The target is a bacterial DNA alkylation repair protein, or possibly one domain of it: LSQDVLNELDKDMQTHAFDERNNLMDWLMANQLTKDKKKIALMESWENSPSSLQRRAFWYYQGRLRWTGQTPPDNTADLLSALEANITQEDPEVQWAMNFTAGWIGVYDEKNRARCIKLGEKTGLYKDEIVAKGCTPSYLPEFITIEVNKRHNN

The starting design is a 90-residue minibinder: VRLYRLLALFFADFYRRYPGFFRRVVSRSDREARRLFRNIERPDNEGFGFNSRRDYRRYEQYRQMLLFIRLYLRYRGDERFRRLLRRIAQ

Computed backbone of the complex, before any changes:
């Protein structure tokens, strides 16, 4: 899978419904693009890609490293700066991945937790989201508080 | 064409992991498949609420099952796709 092939795949995926293309791209990232260093380097180059799905994959990969307990790059400060600058102006599918990453940084990185909560308070992203019973809200102040409390109590 | 290569990888991987669920969905009518979609059990803390390796695996399983049904329902009328599914499930 080269960048040229991934760009052609992106054209095809962009014709799909929002949920379909995002879930397929998330699967592609987690199950195919993490297989070797060259593919990981491609994803790490996608922060400013013209493709919303490639930008989503960049952010989801960064968040997933924190979520699953892997060792992330030493880039947390750069990610937080980019989130603060850009999250409100991004496409909705990228916003989701950006918020995911801010949330998991806030859950596991105590020194940056207040910064991640403040990001959610300032942006209001997902504040009014209807959340199914038993699910954690995406709104960063609620997400981070709930997930931190779970880890302290169990 | 390139999309069908990705679909082939996804559906082959899904069949390997969940062969009974795969066969159950593809043998059903569209109405029954949509009912199964609505009845897929949601894991606790579906959104960002996973706190362990086991919890995020259930979330990923849930997303994979939903994706499978959505793509199946989207492409079930396409002969190339039906041929792909038959080759996978042999």
């Amino acid at each position: 899978l080269s960048q040229d092939v991934l760009n052609e795949l992106d054209k095809d995926m962009q014709t799909h419904a929002f949920d379909e293309r995002n879930n397929l791209m998330d699967w592609l990232m987690a199950n195919q693009l993490t297989k070797d260093k060259k593919k990981i380097a491609l994803m790490e180059s996608w922060e400013n890609s013209p493709s919303s799905l490639q930008r989503r994959a960049f952010w989801y990969y960064q968040g997933r490293l924190r979520w699953t307990g892997q060792t992330p790059p030493d880039n947390t400060a750069d990610l937080l700066s980019a989130l603060e600058a850009n999250i409100t102006q991004e496409d909705p599918e990228v916003q989701w991945a950006m918020n995911f990453t801010a949330g998991w940084i806030g859950v596991y990185d105590e020194k940056n937790r207040a910064r991640c909560i403040k990001l959610g308070e300032k942006t209001g992203l997902y504040k009014d989201e209807i959340v199914a019973k038993g699910c954690t809200p995406s709104y960063l102040p609620e997400f981070i508080t709930i997930e931190v409390n779970k880890r302290h109590n169990n | 064409v390139r999309l069908y290569r990705l679909l082939a990888l996804f559906f082959a991987d899904f069949y390997r992991r969940y062969p009974g669920f795969f066969r159950r969905v593809v043998s059903r009518s569209d109405r029954e498949a949509r009912r199964l979609f609505r009845n897929i059990e949601r894991p606790d803390n579906e959104g960002f609420g996973f706190n362990s390796r086991r919890d995020y695996r259930r979330y990923e399983q849930y997303r994979q099952m939903l994706l499978f049904i959505r793509l199946y329902l989207r492409y079930r009328g396409d002969e190339r796709f039906r041929r792909l599914l038959r080759r996978i499930a042999q």

The site is mostly helical. The binder's first helix lies along target L9, D12, H16, L24 and W27. Its fourth helix runs from target W67 and R64 to the acidic D26, D19 and E20, and a binder loop reaches toward target W96, F100, W104 and F143. Every structure and binding outcome here is a prediction, with no measured affinity behind it. Each round is compared with the baseline, the best design up to that point.

## Round 1: positions 3 and 44

What do L3F and D44N do to the starting design?

The pair is predicted to bind more tightly and becomes the baseline. In the first helix, F3 gives up the backbone hydrogen bond L3 makes to target D12, but still rests against D12 and H16 and now reaches L24. Loop residue 44 goes from grazing target G134 to no lasting contact. The larger ring plausibly fills hydrophobic space better, though neither substitution is tested alone.

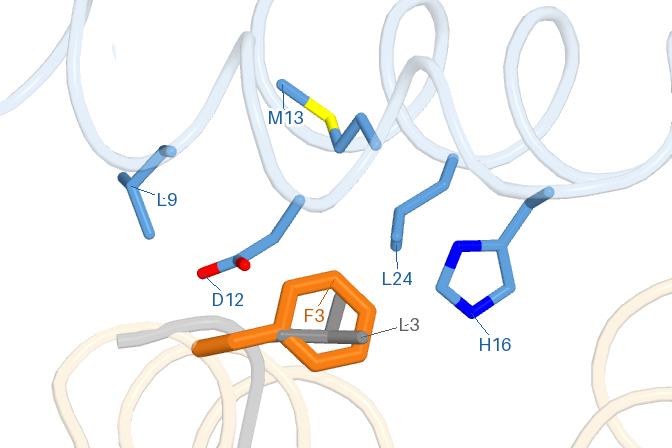
L3F beside target D12, H16 and L24, with the old side chain gray, the new one orange and target residues blue. Each close-up shows one of several predicted models, with close polar atoms joined by dashes; some don't hold up in repeat predictions, and the text doesn't count them.

## Round 2: positions 3 and 71

How does the baseline respond to F3M with L71T?

Predicted affinity is lower, so both are dropped. M3 still meets target H16 and L24, adds M13, and trades packing against D12 for a backbone hydrogen bond. Position 71, in the fourth helix, makes no consistent contact either way. Binder F10 loses target L24, and binder E60 loses target W67. Flexible methionine may support this patch less well than a ring, but T71 could also be responsible.

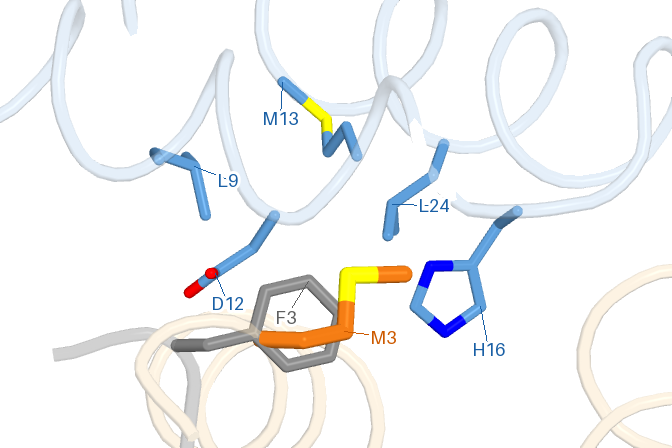
F3M among target D12, M13, H16 and L24.

## Round 3: position 10

What happens with F10I alone?

The calculation disfavors it, and F10 stays. From the first helix, phenylalanine spans target L24 and W27, while isoleucine reaches only W27. Binder L6 also loses target L24, and binder Y59 and Q64 lose target W67 and W27, respectively. The shorter side chain, branched close to the backbone, seems to fit poorly enough to disturb both helices.

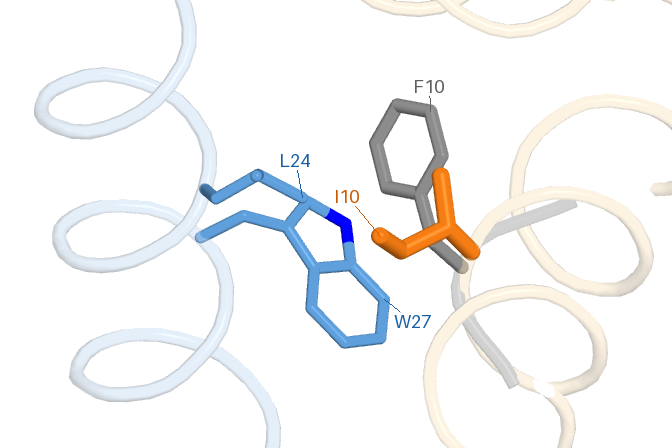
F10I next to target L24 and W27.

## Round 4: positions 10, 50 and 75

What comes of combining F10L, F50L and Y75K?

Predicted binding is about the same, and the baseline stands. L10 keeps target W27 and exchanges L24 for L28. In the loop, F50 lies against target W96, F100 and F143, whereas L50 only brushes W67 and R151. In the fourth helix, K75 lacks the tyrosine's hydrogen bond to target H16. The binder shifts, bringing its F11 and F14 onto target W27, which may offset the losses.

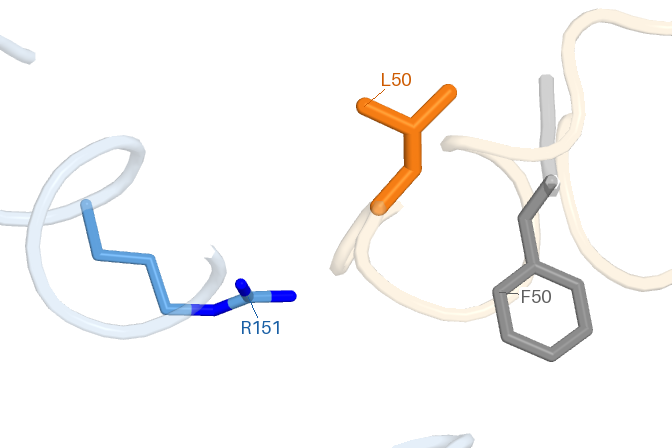
F50L near target R151, with the old binder laid onto the new pose.

## Round 5: positions 6 and 70

Where do L6D and R70A lead?

The variant is strongly disfavored by the calculation, which cannot place it reliably, and it is discarded. In the baseline, L6 of the first helix nestles against target L9, M13 and L24, while R70 of the fourth forms a salt bridge with target D19. Burying a carboxylate among hydrophobic groups is probably costly, and alanine cannot replace the bridge. Their shares of the loss are unknown.

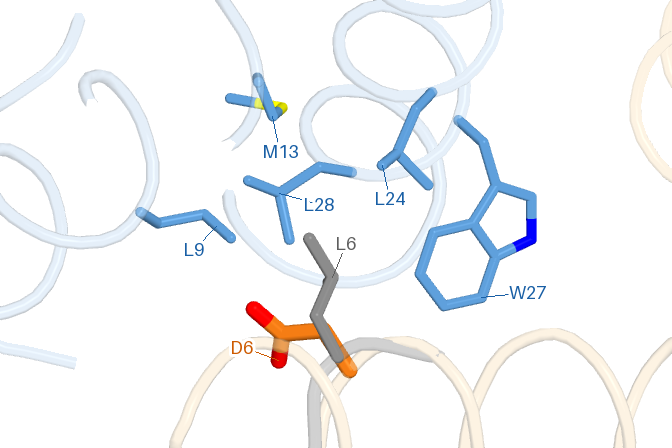
L6D among target L9, M13, L24, W27 and L28.

## Round 6: positions 3, 60 and 67

How do F3H, E60F and L67F fare together?

They are predicted to bind far more weakly, with no dependable binding arrangement, and none is kept. Histidine puts a polar ring where F3 meets target L24. In the fourth helix, F60 cannot reproduce the salt bridge from E60 to target R64, and F67 adds bulk where leucine fits against target N23 and L24. Any of these could contribute.

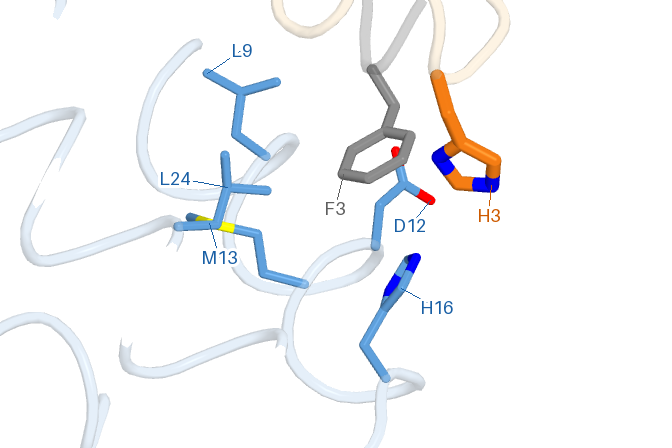
F3H near target D12, H16 and L24, with the variant laid onto the earlier design's pose.

## Round 7: position 59

What is the effect of Y59W?

Predicted affinity is essentially unchanged, so Y59 remains. This fourth-helix tyrosine leans on target W67. Tryptophan keeps that contact and extends to target W96, while binder F48 picks up target N99, F100 and F143. There appears to be room for a larger ring, but the added contacts bring no clear predicted benefit.

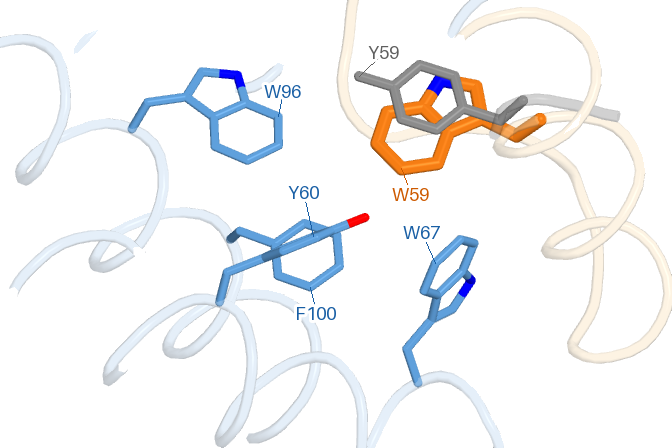
Y59W beside target Y60, W67, W96 and F100.

## Round 8: positions 49 and 60

What does the calculation make of G49H with E60V?

It predicts weaker binding, and the pair is set aside. Loop position 49 only skims the target as either residue. Valine at 60 loses both the salt bridge to target R64 and the packing against W67. Binder Y56 gains a hydrogen bond to target R64 but leaves T68, and binder Y59 leaves target W67. Losing the glutamate is a likely cause, though histidine may also constrain the loop.

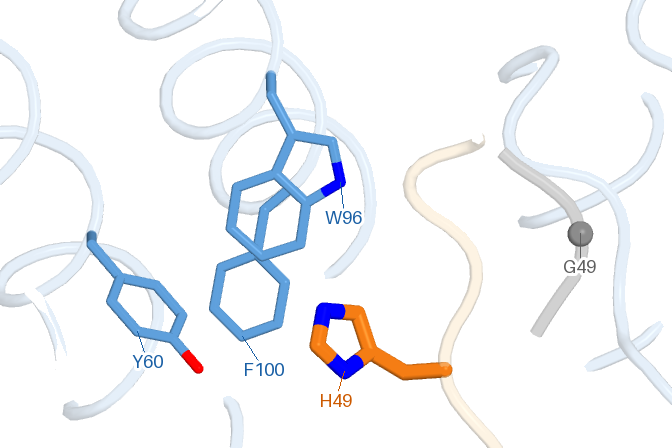
G49H near target Y60, W96 and F100, with the old binder laid onto the new pose.

## Round 9: position 10

What follows from F10A?

Predicted affinity is much lower, no reliable placement emerges, and F10 is retained. Alanine's methyl group cannot cover target L24 and W27 as the ring does. Together with the smaller setback for isoleucine, and the tolerance of leucine alongside other substitutions, this suggests that the position needs a substantial, suitably shaped hydrophobic side chain.

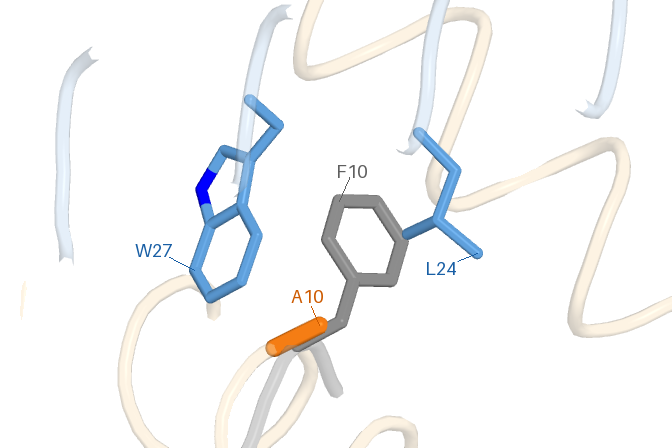
F10A next to target L24 and W27.

## Round 10: position 47

Does G47A alter the prediction?

Yes, it is predicted to bind more tightly and joins the baseline. Neither residue at this loop position has a persistent target contact, but the binder shifts and its L6 gains target L28. Alanine allows fewer backbone conformations than glycine and may steady the loop. Contacts at position 47 itself do not explain the gain.

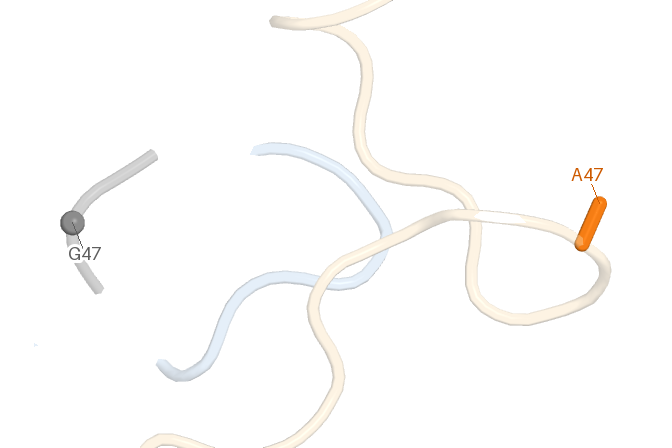
G47A, with the old binder laid onto the new pose and no target residue close enough to draw.

## Round 11: positions 6, 17 and 54

How does the design take L6I, R17V and R54H?

The calculation has no clear preference, so the baseline holds. I6 retains target L9 and L28 but lets go of M13, L24 and W27. Farther along the first helix, V17 loses the arginine's hydrogen bond to target N31. Position 54, in the fourth helix, stays out of regular contact, while binder S52 gains a hydrogen bond to target R151. Another hydrophobic residue at 6 seems acceptable in this combination.

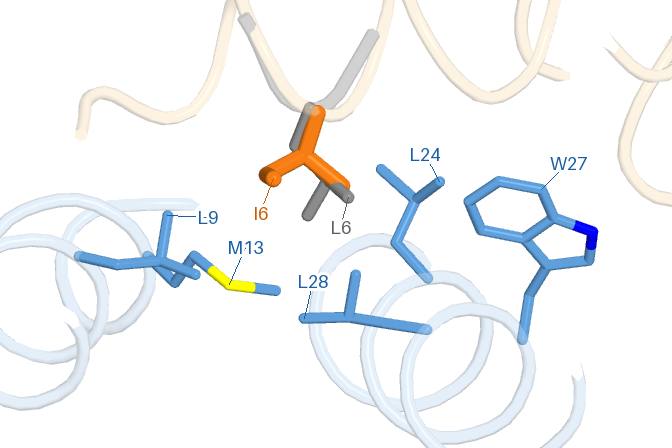
L6I among target L9, M13, L24, W27 and L28.

## Round 12: positions 6, 17 and 75

What about L6K, R17K and Y75H?

This set is predicted to bind much more weakly, cannot be positioned with confidence, and is not adopted. The baseline's hydrogen bonds from R17 to target N31 and from Y75 to target H16 and E20 may suffer, but earlier variants lose bonds at these positions with little net effect. Suspicion therefore falls on K6, which, like D6, brings charge into a hydrophobic patch. Neither is tested alone.

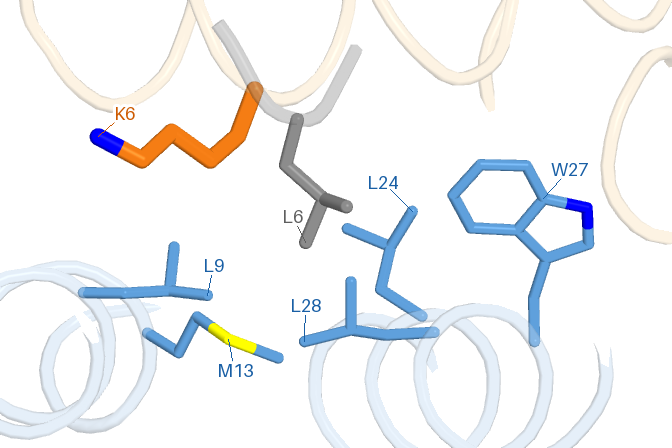
L6K among target L9, M13, L24, W27 and L28.

## Round 13: positions 17, 52 and 75

What results from R17G, S52E and Y75W?

Predicted affinity stays roughly level, and none is carried forward. G17 gives up the hydrogen bond to target N31, again suggesting that it is dispensable. Loop residue 52 moves from lightly touching target R151 to lightly touching K150. W75 still donates a hydrogen bond to target E20, as its ring nitrogen allows, and lies against H16 instead of bonding to it.

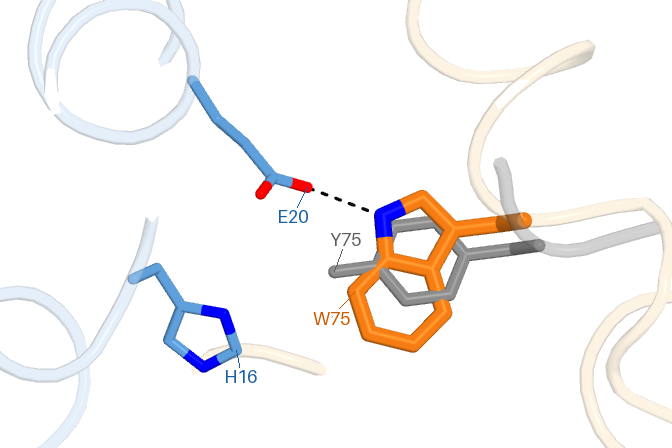
Y75W beside target H16 and E20.

## Round 14: positions 43 and 60

How do P43Y and E60L compare with the baseline?

They are heavily disfavored by the calculation and left behind. Loop residue P43 sits against target A132 and C135, contacts that tyrosine fails to hold. L60 preserves packing on target W67 but cannot pair with R64, and binder R63 loses its hydrogen bond to target Y60. Hydrophobic contact may be no substitute for the salt bridge, although removing proline could also loosen the loop.

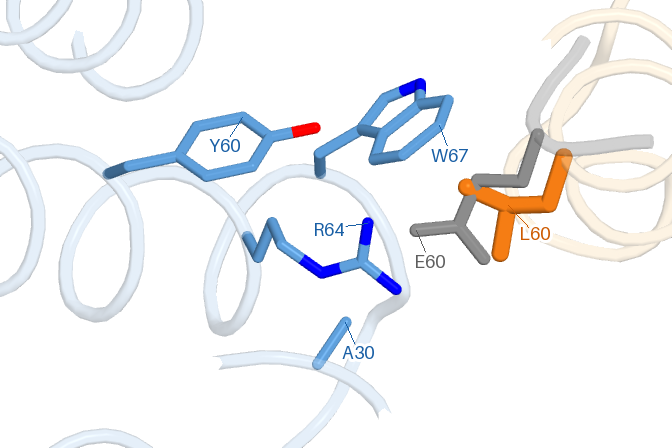
E60L among target A30, Y60, R64 and W67.

## Round 15: positions 1, 2 and 50

What happens when V1S, R2L and F50S arrive together?

Predicted affinity is higher, and all three enter the baseline. S1 surrenders valine's contacts with target V5 and L9. However, L2 settles against target E8 and L9 and makes a backbone hydrogen bond to D12, where arginine only grazes the surface. F50 has no stable contact in the outgoing baseline, whereas S50 bonds through its backbone to target R151, and binder F48 gains target F100 and F143. The benefit could come from either region.

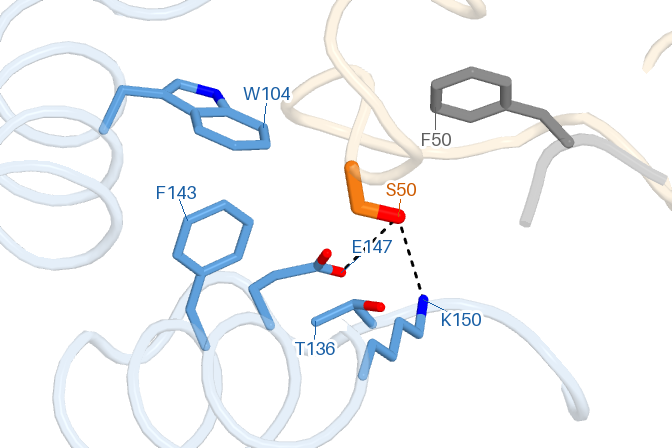
F50S near target W104, T136, F143, E147 and K150, with the old binder laid onto the new pose.

## Round 16: positions 42 and 56

What is the outcome of R42H with Y56M?

The pair is predicted to bind more weakly and is not kept. In the third helix, H42 gains only a glancing contact with target C135. In the fourth, M56 meets target W67 and T68 just as tyrosine does. Yet binder F48 loses target F100 and F143, and binder N51 loses its backbone hydrogen bond to target R151. The cost may lie in the loop, with either substitution acting indirectly.

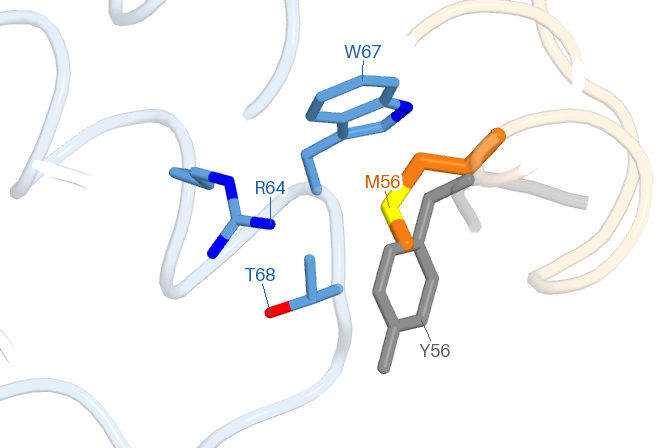
Y56M beside target R64, W67 and T68.

## The resulting design

The best design comes from round 15 and carries V1S, R2L, L3F, D44N, G47A and F50S. The calculation favors it strongly over the start and models its interface with confidence.

Its sequence is: SLFYRLLALFFADFYRRYPGFFRRVVSRSDREARRLFRNIERPNNEAFGSNSRRDYRRYEQYRQMLLFIRLYLRYRGDERFRRLLRRIAQ

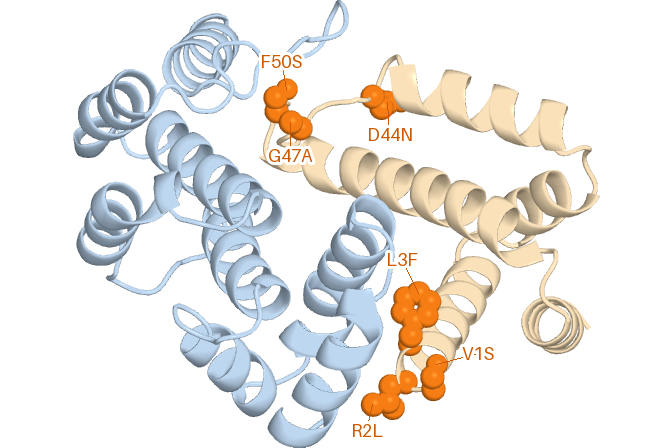
The whole final complex, with the target pale blue, the binder pale orange and side chains that differ from the start as orange spheres.

## What this target wants

The predictions favor a hydrophobic first-helix face, with binder L2, F3, L6 and F10 covering target L9, M13, L24, W27 and L28. The clearest evidence is at binder position 10, where phenylalanine is preferred to isoleucine and greatly preferred to alanine. Charge at position 6 is best avoided, as both variants carrying it are strongly disfavored.

On the fourth helix, the favored design pairs charges: binder E60 with target R64, and binder R63, R70 and R74 with target D26, D19 and E20. Every variant with a hydrophobic residue at 60 has lower predicted affinity, though each includes other substitutions. Aromatic residues at binder positions 56 and 59 cover target W67, while positions 17 and 75 appear more forgiving.

In the loop, the calculation favors alanine over glycine at 47, and the best design sets binder F48 against target F100, W104 and F143, with a small polar residue at 50. Extra bulk and extra contacts do not by themselves raise predicted affinity.